The starting design is an antibody Fv that sits against endoribonuclease YbeY from Candidatus Amesbacteria, mainly through its light chain. All structures here are predicted, and every change in binding is a model's assessment of them, not a measurement.

Target: MINTVIINELGYKVDRDGLLAAVEETIRSKGVKERTEIVISLVDEAEMKKLHKQYMETDETTDVLSFPLEFDRVYPDGITRLGDIAVCVPVAERQARENGRSIQEEINFLVRHGAMHLLGVHHE

Starting design: VH: EVQLVQSGAEVKKPGESLKISCKGSGYDFTSDWIGWVRQMPGKGLEWMGIINLSKLKTRYSPSFQGQVTISADKSITTAYLQWSSLKASDTAMYYCARYTGEESSPPFDLWGQGTLVTVSS VL: DIVMTQTPLSSPVTLGQPASISCRSSMSSLVLIFRRQSSWLQQRPGQPPRLLIYELYVRYSGVPDRFSGSGAGTDFTLKISRVEAEDVGVYYCMQYPFFTVTFGGGTKVEIK

Predicted starting complex, target first:
Amino acid sequence: MINTVIINELGYKVDRDGLLAAVEETIRSKGVKERTEIVISLVDEAEMKKLHKQYMETDETTDVLSFPLEFDRVYPDGITRLGDIAVCVPVAERQARENGRSIQEEINFLVRHGAMHLLGVHHE
Amino acid sequence: EVQLVQSGAEVKKPGESLKISCKGSGYDFTSDWIGWVRQMPGKGLEWMGIINLSKLKTRYSPSFQGQVTISADKSITTAYLQWSSLKASDTAMYYCARYTGEESSPPFDLWGQGTLVTVSS
Amino acid sequence: DIVMTQTPLSSPVTLGQPASISCRSSMSSLVLIFRRQSSWLQQRPGQPPRLLIYELYVRYSGVPDRFSGSGAGTDFTLKISRVEAEDVGVYYCMQYPFFTVTFGGGTKVEIK
Repeated sequence: MINTVIINELGYKVDRDGLLAAVEETIRSKGVKERTEIVISLVDEAEMKKLHKQYMETDETTDVLSFPLEFDRVYPDGITRLGDIAVCVPVAERQARENGRSIQEEINFLVRHGAMHLLGVHHE
Repeated sequence: EVQLVQSGAEVKKPGESLKISCKGSGYDFTSDWIGWVRQMPGKGLEWMGIINLSKLKTRYSPSFQGQVTISADKSITTAYLQWSSLKASDTAMYYCARYTGEESSPPFDLWGQGTLVTVSS
Repeated sequence: DIVMTQTPLSSPVTLGQPASISCRSSMSSLVLIFRRQSSWLQQRPGQPPRLLIYELYVRYSGVPDRFSGSGAGTDFTLKISRVEAEDVGVYYCMQYPFFTVTFGGGTKVEIK
């Protein structure tokens, strides 16, 4: 069972079911079938800049940031927690136009990328 | 015995410099981080910054960046907090605390006894 | 620029009765990271702080089981099931993601 929590305090328009499906597909594709939790936060540019300035030491893009936890740790409640993904929706909107696809398709793409990073799949 | 021992209380005048210390003993602190915390009289805790004893990499609270210098001497497992020019508003208790930084390790599980700094004319 | 709002500021409690202290982080993102890196400190009068709870609910070595931690979202709570005289002091919540530390404003627990 995969529990995906979406934090959307700014009220961005998003296809929640599509986003959940993209996350679940990515997690299952890497063989994860245990009780798992992941959090996705939809943020604006100001919040993304704050996250980048305060917490990141790499030259990652400003469209998505991934914050992994120990993906092989089972918490006392029986749940493995992968970590948080922050998606900057205004940047995704601009990228969607540039890439010739819908905003939702771009957000799903960024979330899949973030989910892979949480699972230890890095381009390094 | 594993402990952090801080230098003794200081009474200073405004404009004077000061360097206080926090020495780790009783185990190998060289991979640990040492954080500095200010507590003004009757007030709460304020994080000032943190330093890794082996890499000497520092992180400062934005409120203290440029206001103090955090340094360390790896060879004697000692962290330092220093002011170039003290102000009366620097009057406070100063604590050090260690954080191993390891996965799932307890943060700030070891604290020094505190160094009282009094700055008055 | 994280602000941690701690309530109440003061908690006068009758001996043997429960106390509850809450903390809310202004950061609404990174919920799992912030929960994992949420701690409670105790400072008895005239003493340095000491760690009580880390990772939201893990009691540090030597901490009595009357202390427990919990959380939901950006909120987390310290409970003392039966307050004893030695529990007098100030309690601080703390978060420390990526070696960046923030304290709550503190809650004074005292016997009435």

Binder residues carry H: or L: for the heavy or light chain, and unprefixed residues belong to the target. Numbering is sequential along each chain and follows no antibody scheme.

In CDR-L1, the backbones of L:Val31, L:Leu32 and L:Ile33 hydrogen-bond to Asp84. These residues and L:Leu30 cover a largely hydrophobic surface that includes Ile7, Val39, Leu51, Tyr55, Phe67 and Leu69. L:Phe98 of CDR-L3 also rests on Tyr55 and Phe67. Salt bridges join L:Arg36 to Glu70, L:Glu55 to Arg73, and H:Lys57 and H:Arg59 to Glu57. Each step is compared with its parent, the best design up to that point.

Step 1 makes the replacement L:V31E, and predicted binding is far weaker. In the parent, the valine lies against Ile7 while its backbone bonds to Asp84. The variant cannot be placed reliably, so its contacts are unknown. A carboxylate is probably a poor fit beside a hydrophobic strand residue and an aspartate. The starting design remains the parent.

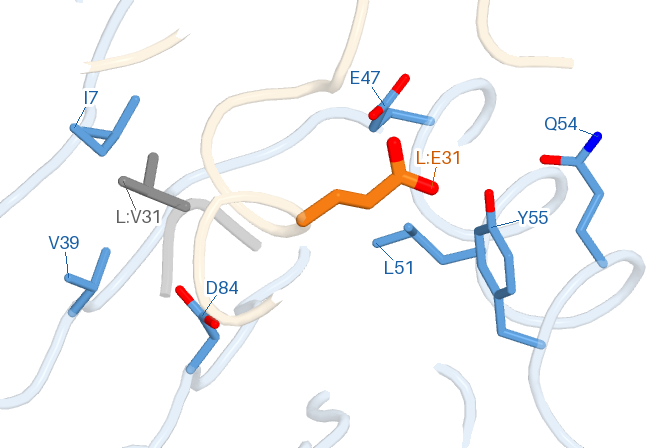
L:V31E laid onto the parent's pose near Ile7, Val39 and Asp84, with the old side chain gray, the new one orange and target residues blue. In every panel, a dashed line is a polar contact in that particular model; only those that persist from model to model count as bonds in the text.

Step 2, L:Q37F, ranks higher and becomes the parent. Neither glutamine nor phenylalanine keeps steady contact with the target from this CDR-L1 position. Elsewhere, L:Ser26 and L:Ser28 gain backbone hydrogen bonds to Lys50 and Gln54 respectively, and L:Ser28 meets Leu51. L:Met27 leaves Leu51, L:Leu32 leaves Ile38, and H:Ser104 loses a hydrogen bond to Arg73. The benefit may be indirect, through the way the loop settles.

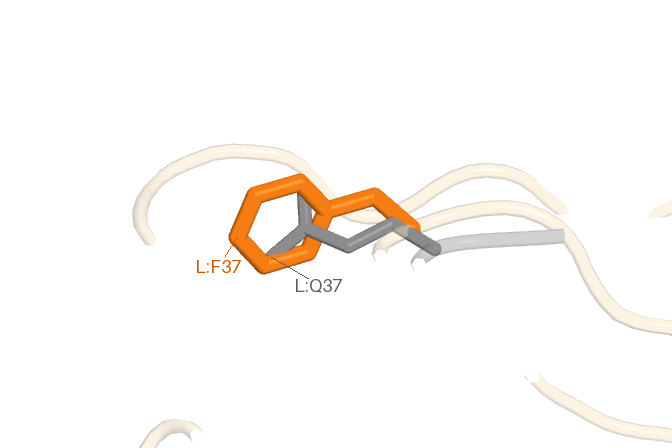
L:Q37F, with no target residue near enough to be drawn.

Step 3 combines H:R59Y with L:V31H and ranks far lower, so both are dropped. H:Arg59 only grazes Glu57 in the parent, whereas L:Val31 fits against Ile7 and Val39. No dependable pose emerges for the variant. The larger, more polar histidine is the likelier cause, given the result with glutamate, but the two replacements are not tested apart.

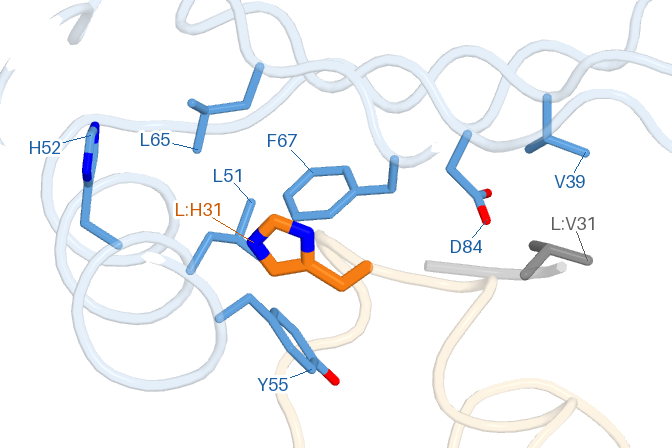
L:V31H laid onto the parent's pose, with Val39, Leu51, Tyr55, Phe67 and Asp84.

In step 4, H:S104A and L:S28G are made together, and computed binding goes up. In CDR-H3, the alanine gives up the serine's backbone hydrogen bond to Arg73 and has no lasting partner on the target. L:Gly28 keeps the backbone bond to Gln54 but loses the serine's hydrogen bond to Glu47 and its contact with Leu51. Next door, L:Ser29 gains a backbone bond to Glu47. Glycine's flexibility may allow that adjustment, though neither replacement can be credited alone. Both are carried forward.

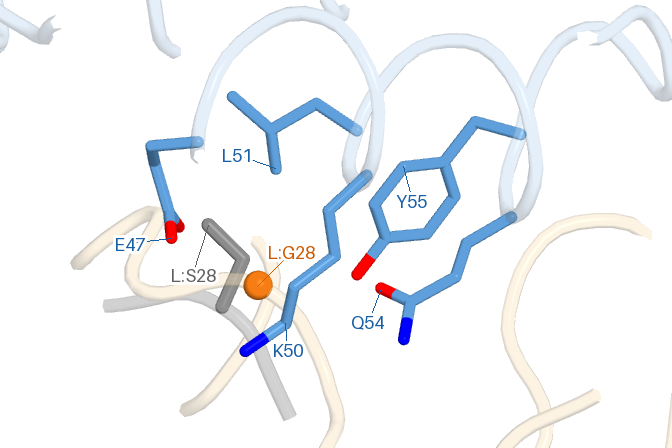
L:S28G beside Glu47, Lys50, Leu51 and Gln54.

Step 5, L:L30V, is computed to be strongly unfavorable. The leucine reaches Leu51, Tyr55, Phe67 and Asp84, while valine holds all of these except Tyr55. The backbone bonds from L:Gly28 to Gln54 and from L:Ser29 to Glu47 also disappear. Hydrophobic character alone seems insufficient: a shorter side chain, branched close to the backbone, probably cannot span this patch. Leucine stays.

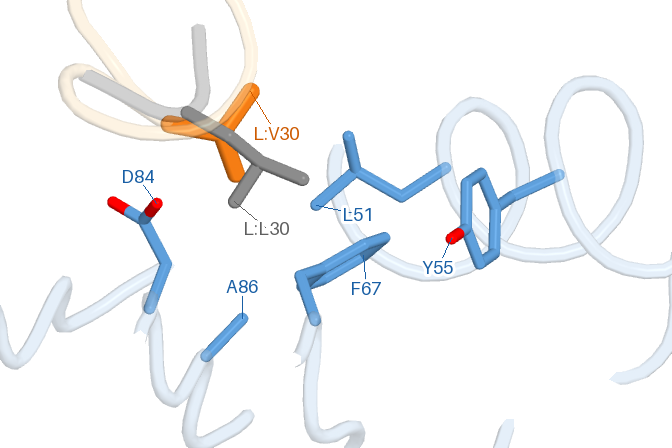
L:L30V among Leu51, Tyr55, Phe67 and Asp84.

Step 6 pairs L:G28W with L:L30K, and computed binding goes down sharply. The parent has a backbone bond from L:Gly28 to Gln54 and holds L:Leu30 against Leu51, Tyr55 and Phe67, but the model finds no convincing placement for the variant. Lysine would bring a charge into that hydrophobic patch, and tryptophan could crowd the target's helix. Either or both may be responsible, and neither is kept.

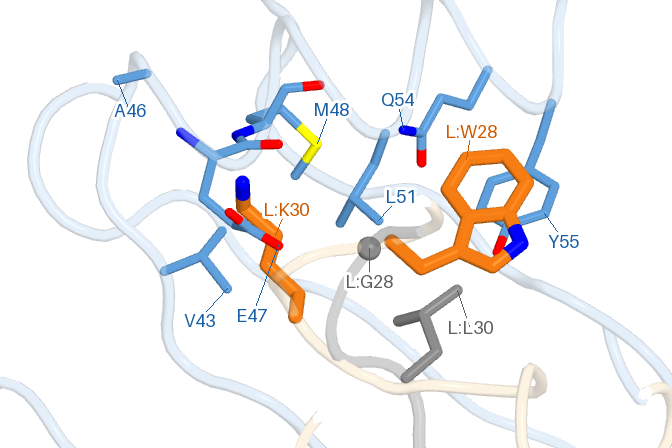
L:G28W and L:L30K laid onto the parent's pose near Glu47, Leu51, Gln54 and Tyr55.

With L:M27Y and L:L32R in step 7, predicted binding is much weaker, and the parent stands. Before the change, L:Met27 leans on Tyr55, and L:Leu32 nestles among Val39, Arg81, Gly83 and Asp84. Afterwards the pose is too uncertain to read. Arginine would put a long, positive side chain near Arg81, a plausible penalty, although the tyrosine's share is unknown.

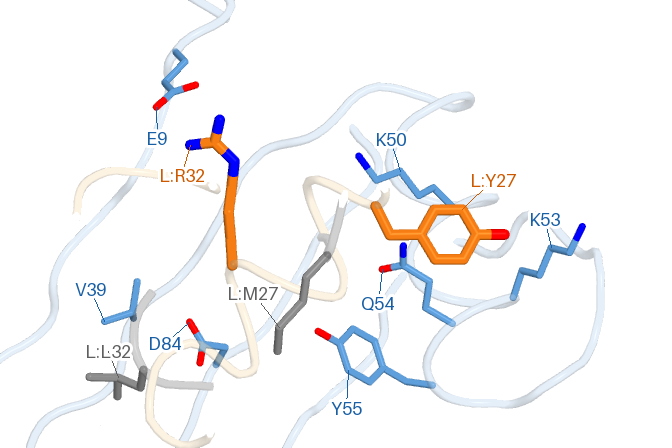
L:M27Y and L:L32R laid onto the parent's pose, with Val39, Gln54, Tyr55 and Asp84.

Step 8 introduces L:R35L, and predicted binding is stronger. The arginine sits close to the like charge of Arg81, whereas leucine packs against that residue. This likely removes a repulsion and makes use of the nonpolar stretch of the target's arginine side chain. The pose also shifts. The backbones of L:Gly28 and L:Ser29 now bond to Ser41 instead of Gln54 and Glu47, L:Ser26 releases Lys50, and H:Glu103 comes near the similarly charged Glu70. This variant becomes the parent.

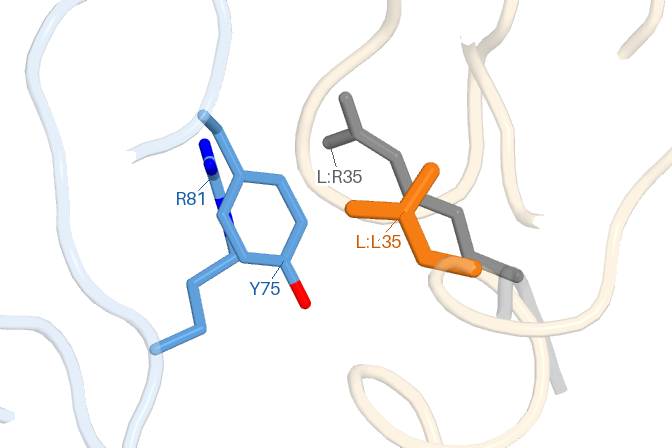
L:R35L next to Tyr75 and Arg81.

Step 9, L:L32P together with L:F98G, ranks far lower and is set aside. In the parent, L:Leu32 touches Glu37, Ile38, Val39, Arg81, Gly83 and Asp84, and L:Phe98 covers Tyr55 and Phe67. The variant has no trustworthy pose. Proline lacks an amide hydrogen and could disrupt the backbone bonding to Asp84, while glycine removes an aromatic contact altogether. Their effects cannot be separated here.

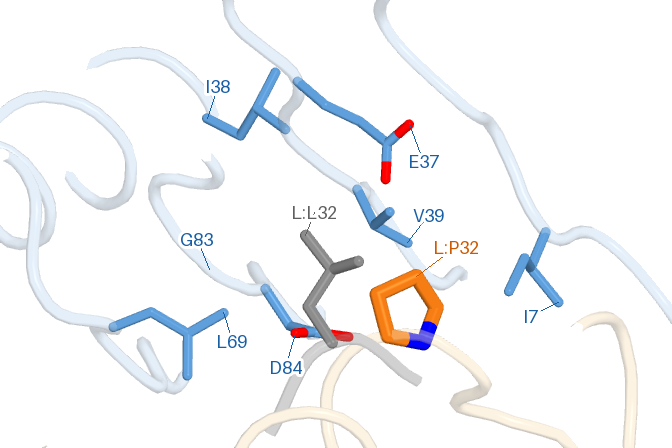
L:L32P with Glu37, Ile38, Val39, Gly83 and Asp84.

In step 10, L:L32F sends computed binding steeply down. Phenylalanine keeps the backbone bond to Asp84 but leaves the leucine's site by Val39 and Gly83 for Phe67, Pro68 and Leu69. As the pose shifts, L:Phe98 gains Gln54, but L:Ile33 loses Phe67, L:Ser29 loses Leu51, and L:Gly28 loses its bond to Ser41. The ring appears too bulky for the original site, and leucine is retained.

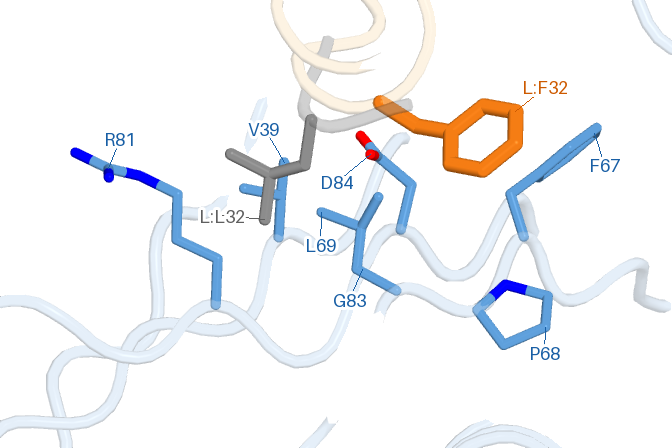
L:L32F among Val39, Phe67, Pro68, Leu69 and Asp84.

Step 11, H:R59A, leaves predicted binding essentially unchanged. This CDR-H2 arginine only brushes Gln54 and Glu57, and alanine makes no persistent contact. Elsewhere, L:Arg36 picks up Tyr75. The arginine seems to contribute little, as is common for charged residues at the rim of an interface. The parent is kept.

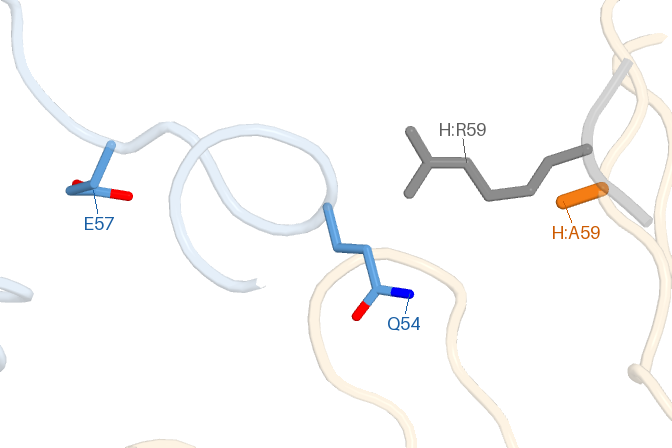
H:R59A near Gln54 and Glu57.

Step 12 makes L:L32W, which is computed to be highly unfavorable and is not kept. Tryptophan preserves the backbone bond to Asp84 but abandons the leucine's site, lying on Tyr55, Phe67 and Leu69 and hydrogen-bonding to the backbone of Pro68. The pose moves, bringing L:Leu35 to Tyr75 and L:Phe98 to Gln54, while separating L:Leu30 from Tyr55, L:Ser29 from Leu51 and L:Gly28 from Ser41. As with phenylalanine, the new contacts apparently do not repay the disturbance to the loop.

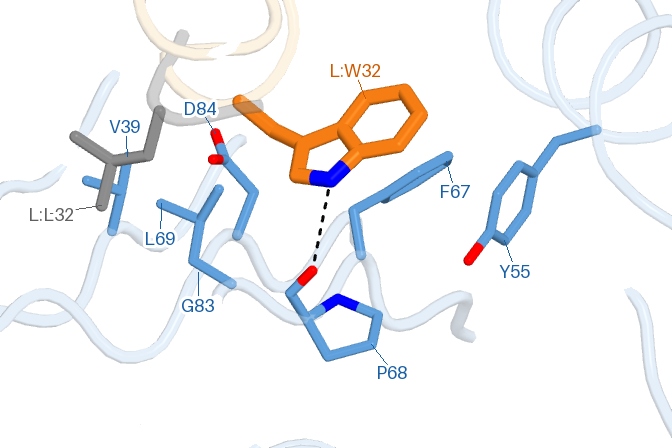
L:L32W with Val39, Tyr55, Phe67, Pro68 and Leu69.

For L:F98Y in step 13, predicted binding is far weaker. Tyrosine forms a hydrogen bond to the backbone of Pro68 but gives up the phenylalanine's packing against Tyr55 and Phe67. Although L:Val31 regains Ile7, L:Phe34 loses Tyr55, L:Ser29 loses Leu51, and L:Gly28 no longer bonds to Ser41. Satisfying the added hydroxyl may pull the ring off its aromatic partners. Phenylalanine stays.

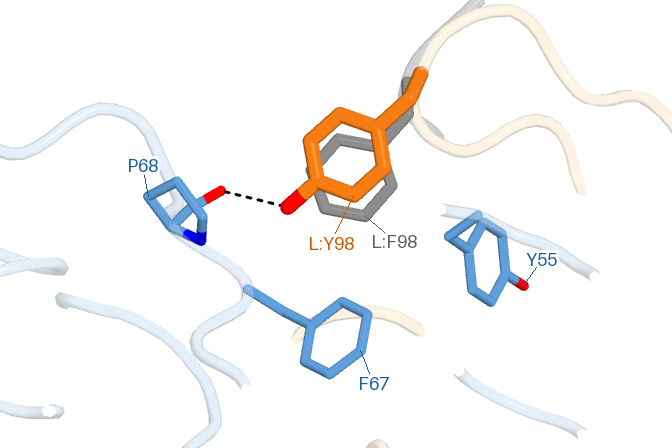
L:F98Y near Tyr55, Phe67 and Pro68, with the parent laid onto the variant's pose.

Step 14 combines H:T58I with L:G28S and ranks higher, so both are kept. Neither threonine nor isoleucine at H:58 engages the target steadily. The restored L:Ser28 retains the glycine's backbone bond to Ser41 and adds a hydrogen bond to Glu9. Meanwhile L:Ser29 gains packing against Glu47, and L:Leu30 loses touch with Asp84. The bond to Glu9 is a plausible source of the gain, but an indirect effect of the isoleucine cannot be excluded.

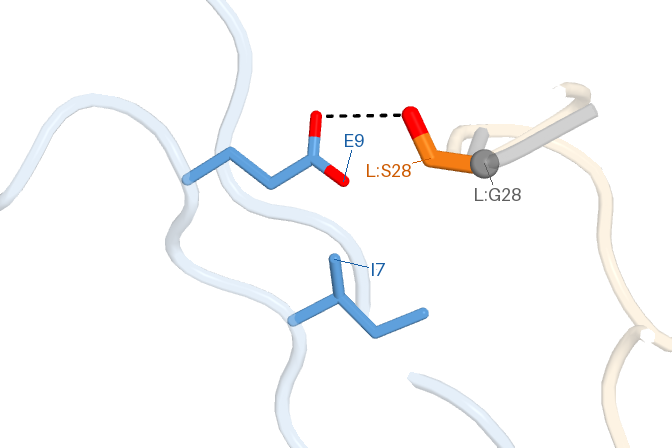
L:G28S beside Ile7 and Glu9.

The step 14 variant is the best overall. It ranks far higher than the start, and its interface is predicted with confidence. It carries H:T58I, H:S104A, L:R35L and L:Q37F, with L:28 back at its original serine.

Final design: VH: EVQLVQSGAEVKKPGESLKISCKGSGYDFTSDWIGWVRQMPGKGLEWMGIINLSKLKIRYSPSFQGQVTISADKSITTAYLQWSSLKASDTAMYYCARYTGEEASPPFDLWGQGTLVTVSS VL: DIVMTQTPLSSPVTLGQPASISCRSSMSSLVLIFLRFSSWLQQRPGQPPRLLIYELYVRYSGVPDRFSGSGAGTDFTLKISRVEAEDVGVYYCMQYPFFTVTFGGGTKVEIK

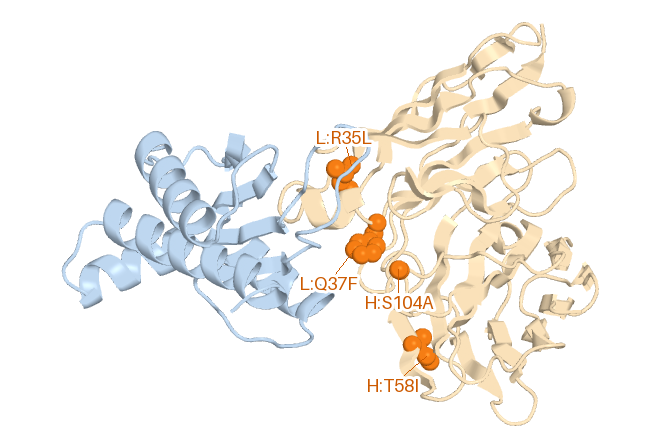
The whole final complex, with the target pale blue, the binder pale orange and side chains that differ from the start as orange spheres.

Against this target, the predictions favor a hydrophobic CDR-L1 whose backbone at L:31 to L:33 bonds to Asp84 and whose side chains fit closely. That means leucine at L:30 to span Leu51, Tyr55 and Phe67, valine at L:31 against Val39, and leucine at L:32 between the strands bearing Val39 and Gly83. L:Ile33, never varied, covers Phe67 and Leu69, and L:98 is best left as phenylalanine on Tyr55 and Phe67.

Around this core, the predictions prefer leucine to a positive charge at L:35 beside Arg81, phenylalanine to glutamine at L:37, and a small residue such as serine or glycine at L:28. H:59 tolerates alanine. The changes to avoid are shortening L:30, placing an acid at L:31, putting an aromatic ring at L:32 and adding a hydroxyl at L:98. Charge at L:30 or L:32, histidine at L:31 and proline at L:32 also look unfavorable, though that evidence comes only from paired replacements.